# Design review: a nanobody against a gene transfer agent family protein

The target is a gene transfer agent family protein from Aurantimonadaceae, and the sequence used here may be a single domain of it. Its binding site is mostly helical, with hydrophobic and charged side chains close together and a strand near the N-terminus at one edge.

Target sequence: MNPVRQFFGDAERDFALSETLVVEIERKAGVGIGSFWKRLMSGDYFLADPFEVVRLALVGGGTDPQEAKALVETYARPRPVQETVLLALEILGTFLVGVDSEEAGA

The starting binder is a 118-residue nanobody (VHH): EVQLQASGGGLVQPGGSLRLSCAASGITYIILFTSWYRQAPGKQREVVATIFVLGTTVYQDSVEGRFTISRDMAKNTVYLQMNSLKPEDTAVYFCNANVPSPGGDEYWGQGTQVTVSS

Predicted structure:
């Protein structure tokens, strides 16, 4: 699938999720990825939700895990959380939508 | 409330091109993503292409390289440029928009017919 490519912090970065990373999101959130998607869309997310998606997607895009954590702490956490929610939704959307699936956005 | 108006369908010969437009009005929340779907007679509706608010695009394998989704943010319009059209692209095409609102609202445009006749 196409990675999300966005300027983030001080450089252009790739954000990508794999099946393994999505399972990790599910494990941490305690719900299936469909429910997780819906709570982000509806504004019912826990504060950690958007930051964890972005952190894991940086790792999936090739960023070292310790650096991904530092990037989120430095460049995402101090900003209005809505900015991170939009990025998280785009990242998740590319995994869930646009592959021969009618229910991906449902 | 968001209203979507789809247009640009028509009859075209194989190898031809069409450009579909999906104009949005009544926008009170940001549109998270806009998708083009198509439905051929007797078949289920399927997603063809999607463009997300930050600019990422995703395509169904069968159209990648032939179709391009794009947008004009000033006009709140999303386009589907369809090149190298084949008879199997014949379908009614629908645009769909998703808004990250408290309801997670989804909006559909009216269909526009695309017919590729040999």
């Amino acid at each position: 699938m196409n990675p999300v490519r966005q300027f983030f912090g001080d450089a252009e970065r790739d954000f990508a999720l794999s099946e393994t990373l999505v399972v990790e999101i599910e494990r941490k959130a305690g719900v299936g990825i469909g429910s997780f998607w819906k709570r982000l869309m509806s504004g019912d997310y826990f504060l950690a939700d958007p930051f964890e998606v972005v952190r894991l997607a940086l790792v999936g895009g090739g960023t070292d895990p310790q650096e991904a954590k530092a990037l989120v702490e430095t460049y995402a956490r101090p900003r209005p959380v809505q900015e991170t929610v939009l990025l998280a939704l785009e990242i998740l959307g590319t995994f869930l939508v646009g592959v021969d699936s009618e229910e991906a956005g449902a | 409330e968001v209203q979507l108006q789809a247009s640009g369908g028509g009859l075209v010969q194989p190898g031809g091109s069409l450009r579909l437009s999906c104009a949005a009005s009544g926008i009170t929340y940001i549109i998270l993503f806009t998708s083009w779907y198509r439905q051929a007679p007797g078949k289920q509706r399927e997603v063809v292409a999607t463009i997300f608010v930050l600019g990422t695009t995703v395509y169904q394998d069968s159209v990648e390289g032939r179709f391009t989704i794009s947008r004009d943010m000033a006009k709140n319009t999303v386009y589907l440029q369809m090149n190298s059209l084949k008879p199997e692209d014949t379908a009614v095409y629908f645009c769909n928009a998703n808004v990250p609102s408290p309801g997670g609202d989804e909006y559909w445009g009216q269909g526009t017919q695309v017919t590729v006749s040999s």

Residues are numbered sequentially along each chain, not by an antibody scheme. All structures and effects on binding here are computed, not measured. Each mutant is made from the baseline, meaning the best design so far, and mutations always refer to the binder.

In the starting model, the binder's CDR1 residues L32 and F33 cover the target's W37, M41, L89 and V97. CDR2 lies along the target helix from L87 to G98, hydrogen-bonds to E90 and reaches the strand residues V4 and Q6.

## CDR2 around the target's E90, and the edge of CDR3

Versus the baseline, T56I is predicted to bind far worse. The binder's T56 rests against the target's V4 and E90, and hydrogen-bonds to E90 through both backbone and side chain. Isoleucine keeps the branched shape but has no hydroxyl to offer the carboxylate. That may explain the loss, although the mutant has no reliable pose to confirm it.

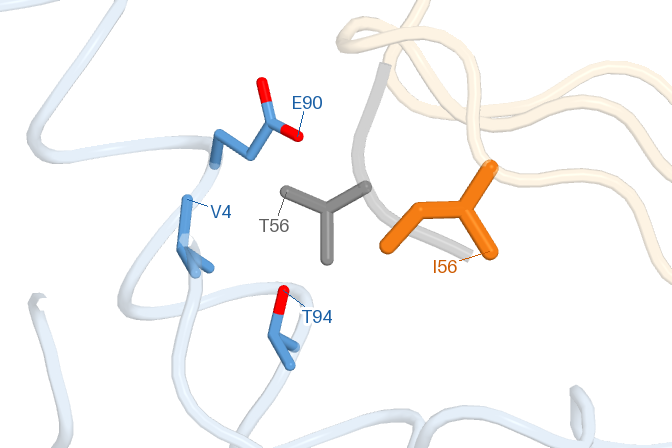
T56I beside the target's V4, E90 and T94, with the old side chain gray, the new one orange and target residues blue. Only one of the repeated predictions is pictured each time, with dashes for its possible hydrogen bonds; only those that persist from model to model count as bonds in the text.

The predicted affinity of the F52L mutant comes out behind the baseline. Leucine meets the same target residues as phenylalanine, E90, G93 and T94, but the pose shifts. The binder's V53 gains a backbone hydrogen bond to E90, while its L54 loses one to the target's Q6 and its V58 leaves T94. Glycine leaves a shallow spot on a helix, which a broad ring probably fills better than leucine.

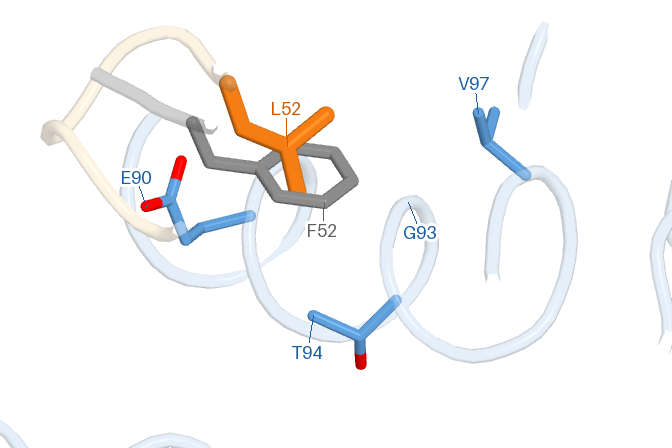
F52L with the target's E90, G93, T94 and V97.

When S101L is applied, binding is expected to stay about the same. This CDR3 serine only brushes the target's M41 and S42. With leucine the pose shifts and a hydrogen bond forms between the backbones of residue 101 and M41. The bond brings no clear net gain, and serine stays.

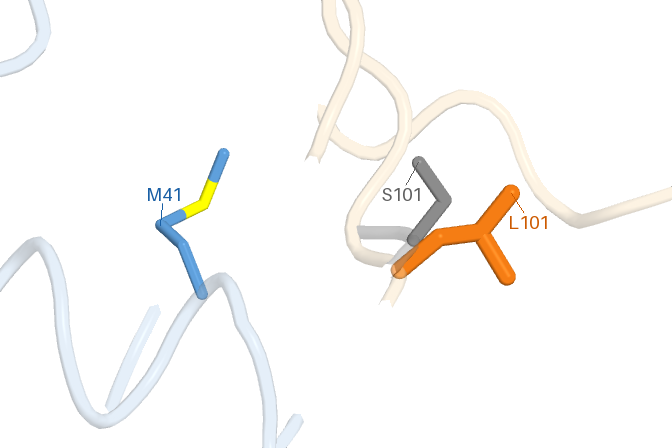
S101L next to the target's M41.

Versus the baseline, T56W is predicted to bind far worse. The mutant cannot be placed on the target with confidence. Tryptophan removes the hydroxyl that bonds to the target's E90 and adds a large ring beside V4, a change this baseline apparently cannot absorb.

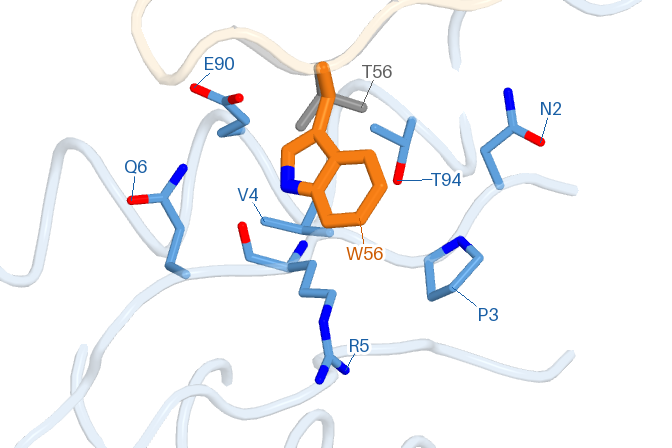
T56W laid onto the earlier design's pose, with the target's N2 through Q6, E90 and T94.

The computed affinity of the F52T mutant falls far behind the baseline. No dependable pose remains. Threonine is much smaller and more polar than the ring that covers the target's E90, G93 and T94. Together with the milder loss for leucine, this suggests that position 52 needs a wide hydrophobic surface.

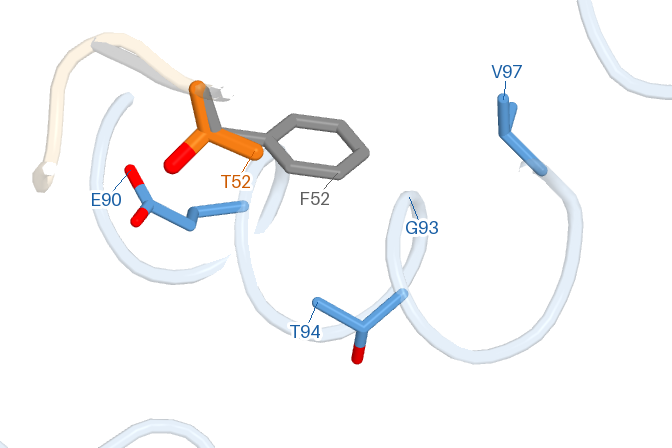
F52T laid onto the earlier design's pose, with the target's E90, G93, T94 and V97.

When L54R is applied, modelled binding weakens sharply. The binder's L54 lies against the target's Q6, L87 and E90, and its backbone hydrogen-bonds to Q6 and E90. Arginine might seem a good partner for the glutamate, yet the mutant has no trustworthy pose. A charged group is plausibly a poor substitute for hydrophobic contact with L87.

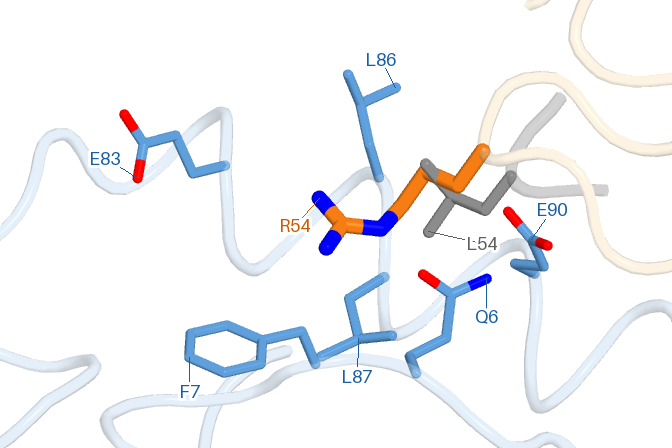
L54R among the target's Q6, F7, E83, L86, L87 and E90.

Versus the baseline, V53R is predicted to bind worse. Valine only grazes the target's E90. Arginine reaches the target's L86, but the binder's T56 no longer packs against E90, so the new contact may come at the expense of a more useful one.

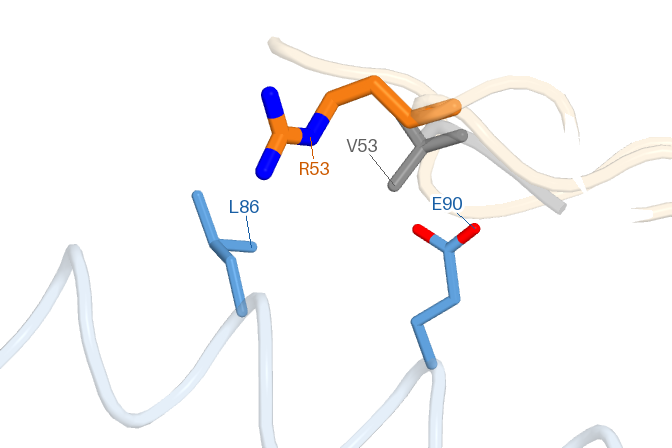
V53R with the target's L86 and E90.

The predicted affinity of the V53N mutant also comes out behind the baseline. Asparagine skims the target's E90 just as valine does, so the contacts do not explain the loss. Since both polar replacements fare worse, valine may help to shape the CDR2 loop.

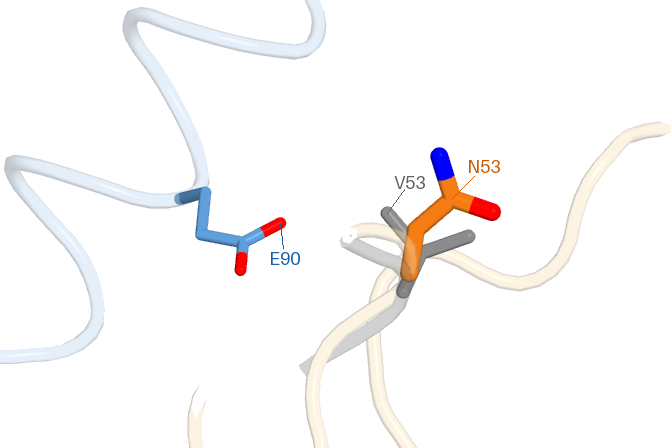
V53N beside the target's E90.

When P102T is applied, binding is expected to persist essentially unchanged. Proline and threonine each make only marginal contact with the target's S42, which suggests that this CDR3 side chain contributes little. Proline is retained.

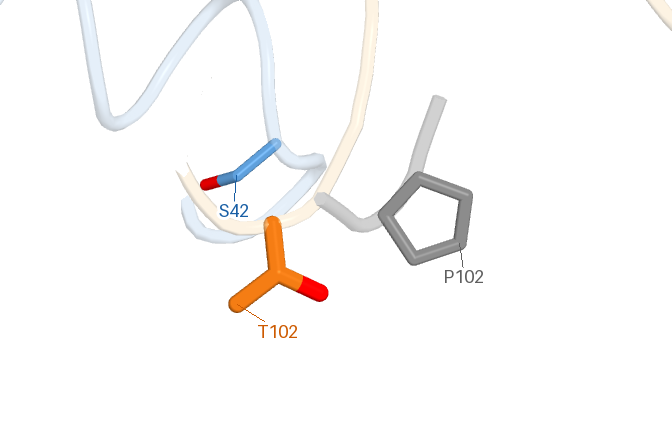
P102T beside the target's S42.

Versus the baseline, L54Y is predicted to bind about equally well. Tyrosine preserves the backbone bonds to the target's Q6 and E90 and the packing that leucine provides. It adds contact with the target's L86 and a hydrogen bond to the backbone of E83, while the binder's P100 settles against the target's M41. There is evidently room for a ring, but the extra contacts bring no clear benefit, and the starting design remains the baseline.

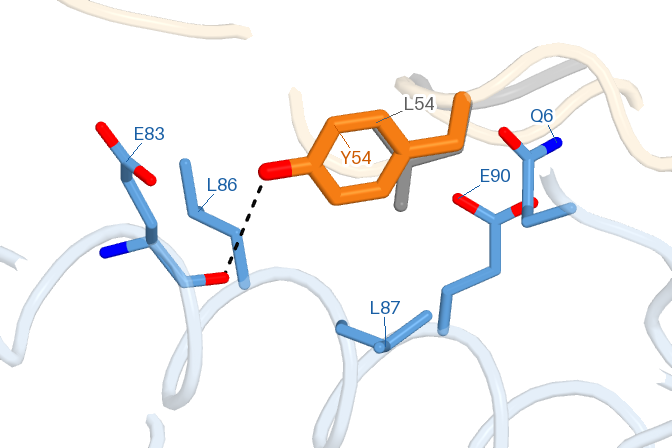
L54Y among the target's Q6, E83, L86, L87 and E90.

## The patch around the target's M41, and its CDR2 neighbors

The predicted affinity of the L32I mutant comes out ahead of the baseline. In CDR1, leucine touches the target's W37, M41 and L89, whereas isoleucine keeps only M41 and L89. The contacts alone do not explain the gain, though branching closer to the backbone may fit this hydrophobic patch more comfortably. L32I is carried forward.

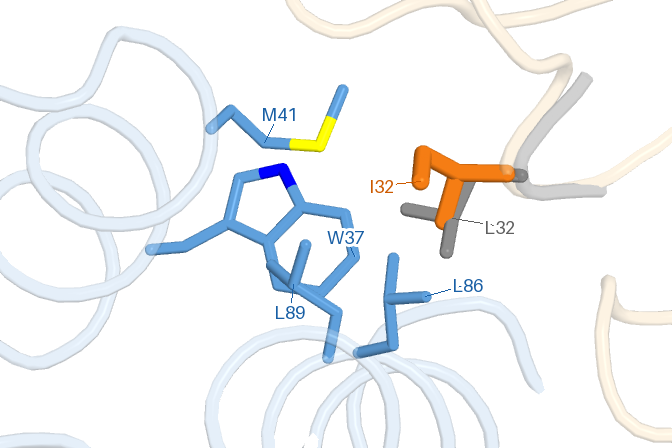
L32I with the target's W37, M41, L86 and L89.

When F52N, L54H and P100M are applied together, modelled binding weakens greatly. In the baseline, F52 covers the target's E90, G93, T94 and V97, L54 sits against Q6, L87 and E90, and P100 rests on M41. The mutant has no credible pose. Making two hydrophobic CDR2 residues more polar is a likely cause, but none of the three mutations is isolated.

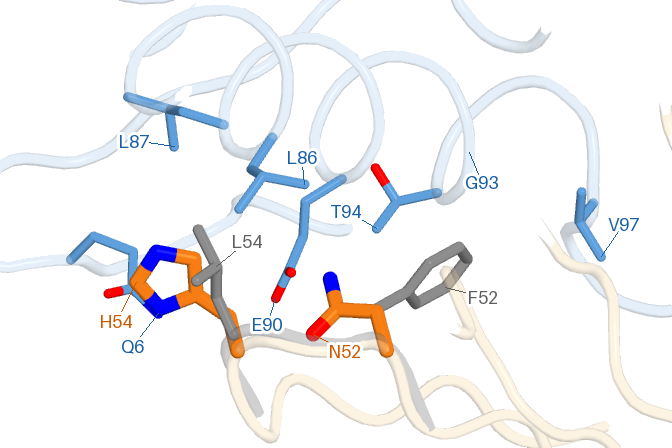
L54H and F52N laid onto the earlier design's pose, with the target's Q6, L86, L87, E90, G93, T94 and V97.

Versus the baseline, P100Y is predicted to bind better. Proline contacts just the target's M41, while tyrosine keeps that contact and extends to G43, Q82 and V85. The ring appears to bridge a target loop and the neighboring helix, covering surface that proline cannot reach. P100Y joins L32I in the baseline.

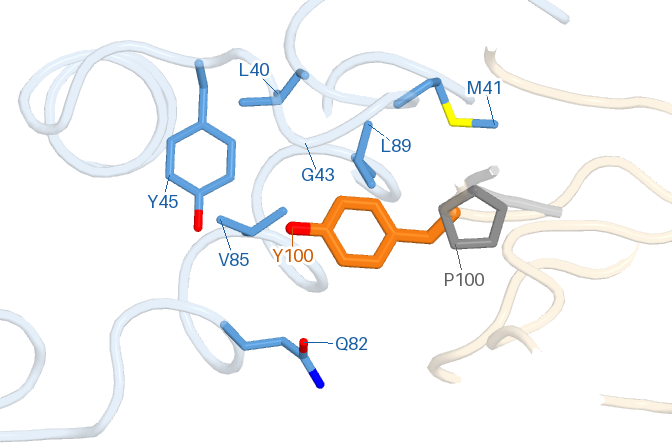
P100Y among the target's L40, M41, G43, Y45, Q82, V85 and L89.

The computed affinity of the L54F mutant comes out behind the baseline. Phenylalanine retains the contacts of leucine and adds the target's L86, but the binder's G55 loses its backbone hydrogen bond to E90. The ring may nudge the loop without offering the compensating bond that tyrosine makes to the target's E83. That comparison is tentative, because the two rings are tested on different baselines.

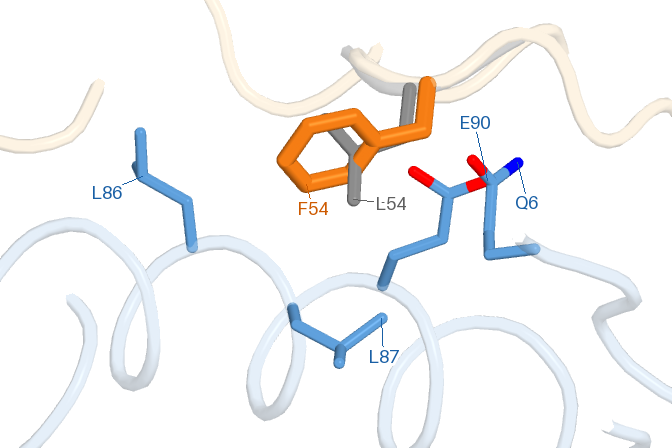
L54F with the target's Q6, L86, L87 and E90.

When Y100V is applied, binding is expected to weaken. Valine gives up the tyrosine's packing against the target's M41, G43, Q82 and V85, and only lightly touches L40, M41 and L89. The binder's F52 gains contact with the target's V97, which does not make up the difference. Position 100 seems to need reach as well as hydrophobicity, so tyrosine stays.

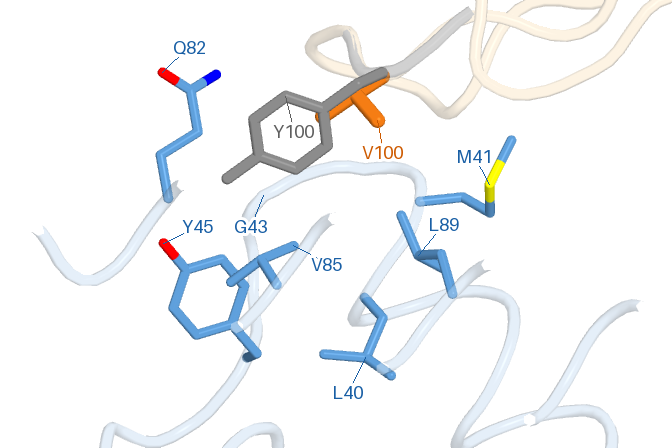
Y100V among the target's L40, M41, G43, Y45, Q82, V85 and L89.

## The target's N-terminal strand and the helical face

Versus the baseline, which now carries L32I and P100Y, T56W is predicted to bind about equally well. Tryptophan gives up the threonine's hydrogen bonds to the target's E90 and lies against P3, V4, R5 and E90. The binder's V53 gains contact with the target's L86, and its L54 stops packing against Q6. The same mutation fares far worse in the starting design, so the changes in CDR1 and CDR3 may hold the binder well enough to permit this trade. With no clear gain, threonine is kept.

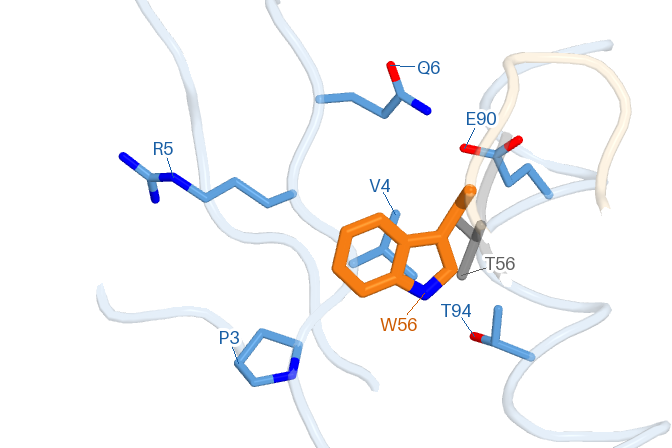
T56W with the target's P3, V4, R5, Q6, E90 and T94.

The predicted affinity of the L54V mutant falls far behind the baseline. Its placement on the target becomes uncertain. Valine is hydrophobic like leucine, but shorter and branched next to the backbone. It may fail to reach the target's L87, or disturb the loop geometry that presents backbone hydrogen bonds to Q6 and E90.

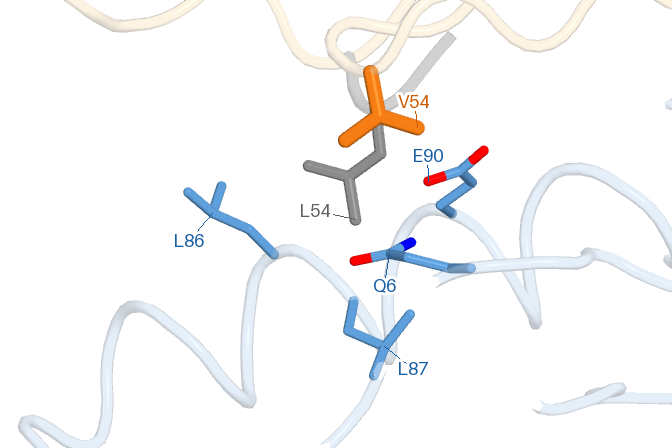
L54V with the target's Q6, L86, L87 and E90.

When I31T, G103N and G104N are applied together, modelled binding strengthens. Binder position 31 has no consistent target contact before or after, and position 103 loses its faint contact with the target's K38 and S42. G104 only brushes the target's M41 and S42, whereas N104 hydrogen-bonds to the backbone of K38. That bond is a plausible contributor, and replacing glycines may also stiffen CDR3, but no single mutation can be credited. All three enter the baseline.

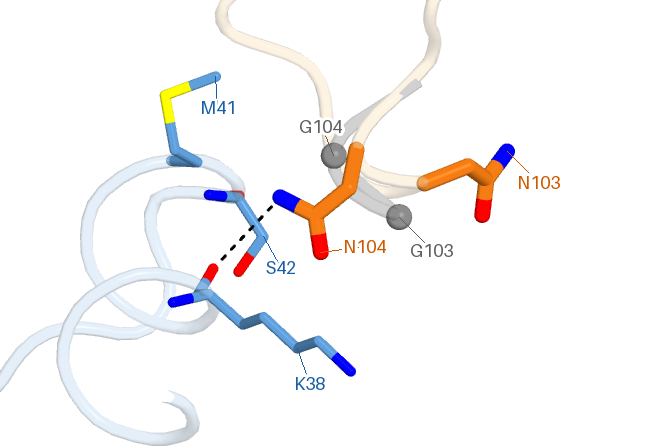
G104N and G103N with the target's K38, M41 and S42.

Versus the baseline, the combination of F33V, V53I and L54I is predicted to bind far worse. Beforehand, F33 lies on the target's W37 and V97, the backbones of V53 and L54 bond to E90, and L54 also engages Q6 and L87. Afterward, no convincing pose is found. Losing the ring at 33 could be responsible, as could valine-like branching at 54, but the effects cannot be separated. The baseline stands.

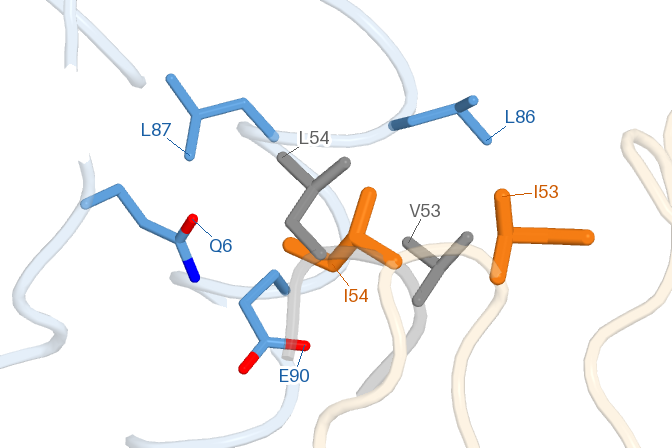
L54I and V53I with the target's Q6, L86, L87 and E90.

## The interface as a whole

The best design carries I31T, L32I, P100Y, G103N and G104N. It is predicted to bind far better than the starting nanobody, and its interface is modelled with confidence.

Final sequence: EVQLQASGGGLVQPGGSLRLSCAASGITYITIFTSWYRQAPGKQREVVATIFVLGTTVYQDSVEGRFTISRDMAKNTVYLQMNSLKPEDTAVYFCNANVYSPNNDEYWGQGTQVTVSS

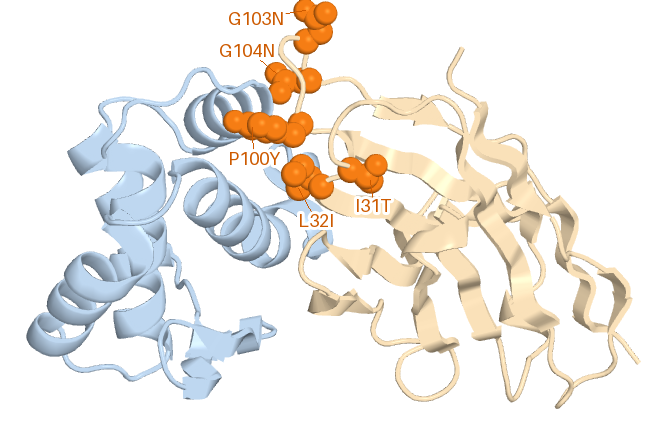
The whole final complex, with the target pale blue, the binder pale orange and the side chains that differ from the start as orange spheres.

The predictions favor a binder that keeps the original CDR2 wrapped around the target's E90, with hydrogen bonds from the backbone of V53 through T56 and from the T56 hydroxyl. They favor phenylalanine at 52 over the target's G93, T94 and V97, valine at 53, and leucine at 54 between the target's Q6 and L87. Tyrosine is tolerated at 54 in the starting design, and tryptophan at 56 only once CDR1 and CDR3 have improved.

The predicted gains lie in those two loops, around the target's M41. CDR1 does best with isoleucine at 32 against M41 and L89, flanked by I30 on the target's L86 and F33 on W37 and V97. CDR3 does best with tyrosine at 100 spanning the target's M41, G43 and V85. In the best design, the binder's S101 and N104 also hydrogen-bond to the target backbone at M41 and K38, respectively.

The predictions argue against smaller side chains at 52 and 100, polar ones at 53, arginine, valine or phenylalanine at 54, and isoleucine at 56. Added contacts in CDR2 bring no predicted gain in any of these mutants, so the favored course is to preserve that loop and refine the fit around the target's M41.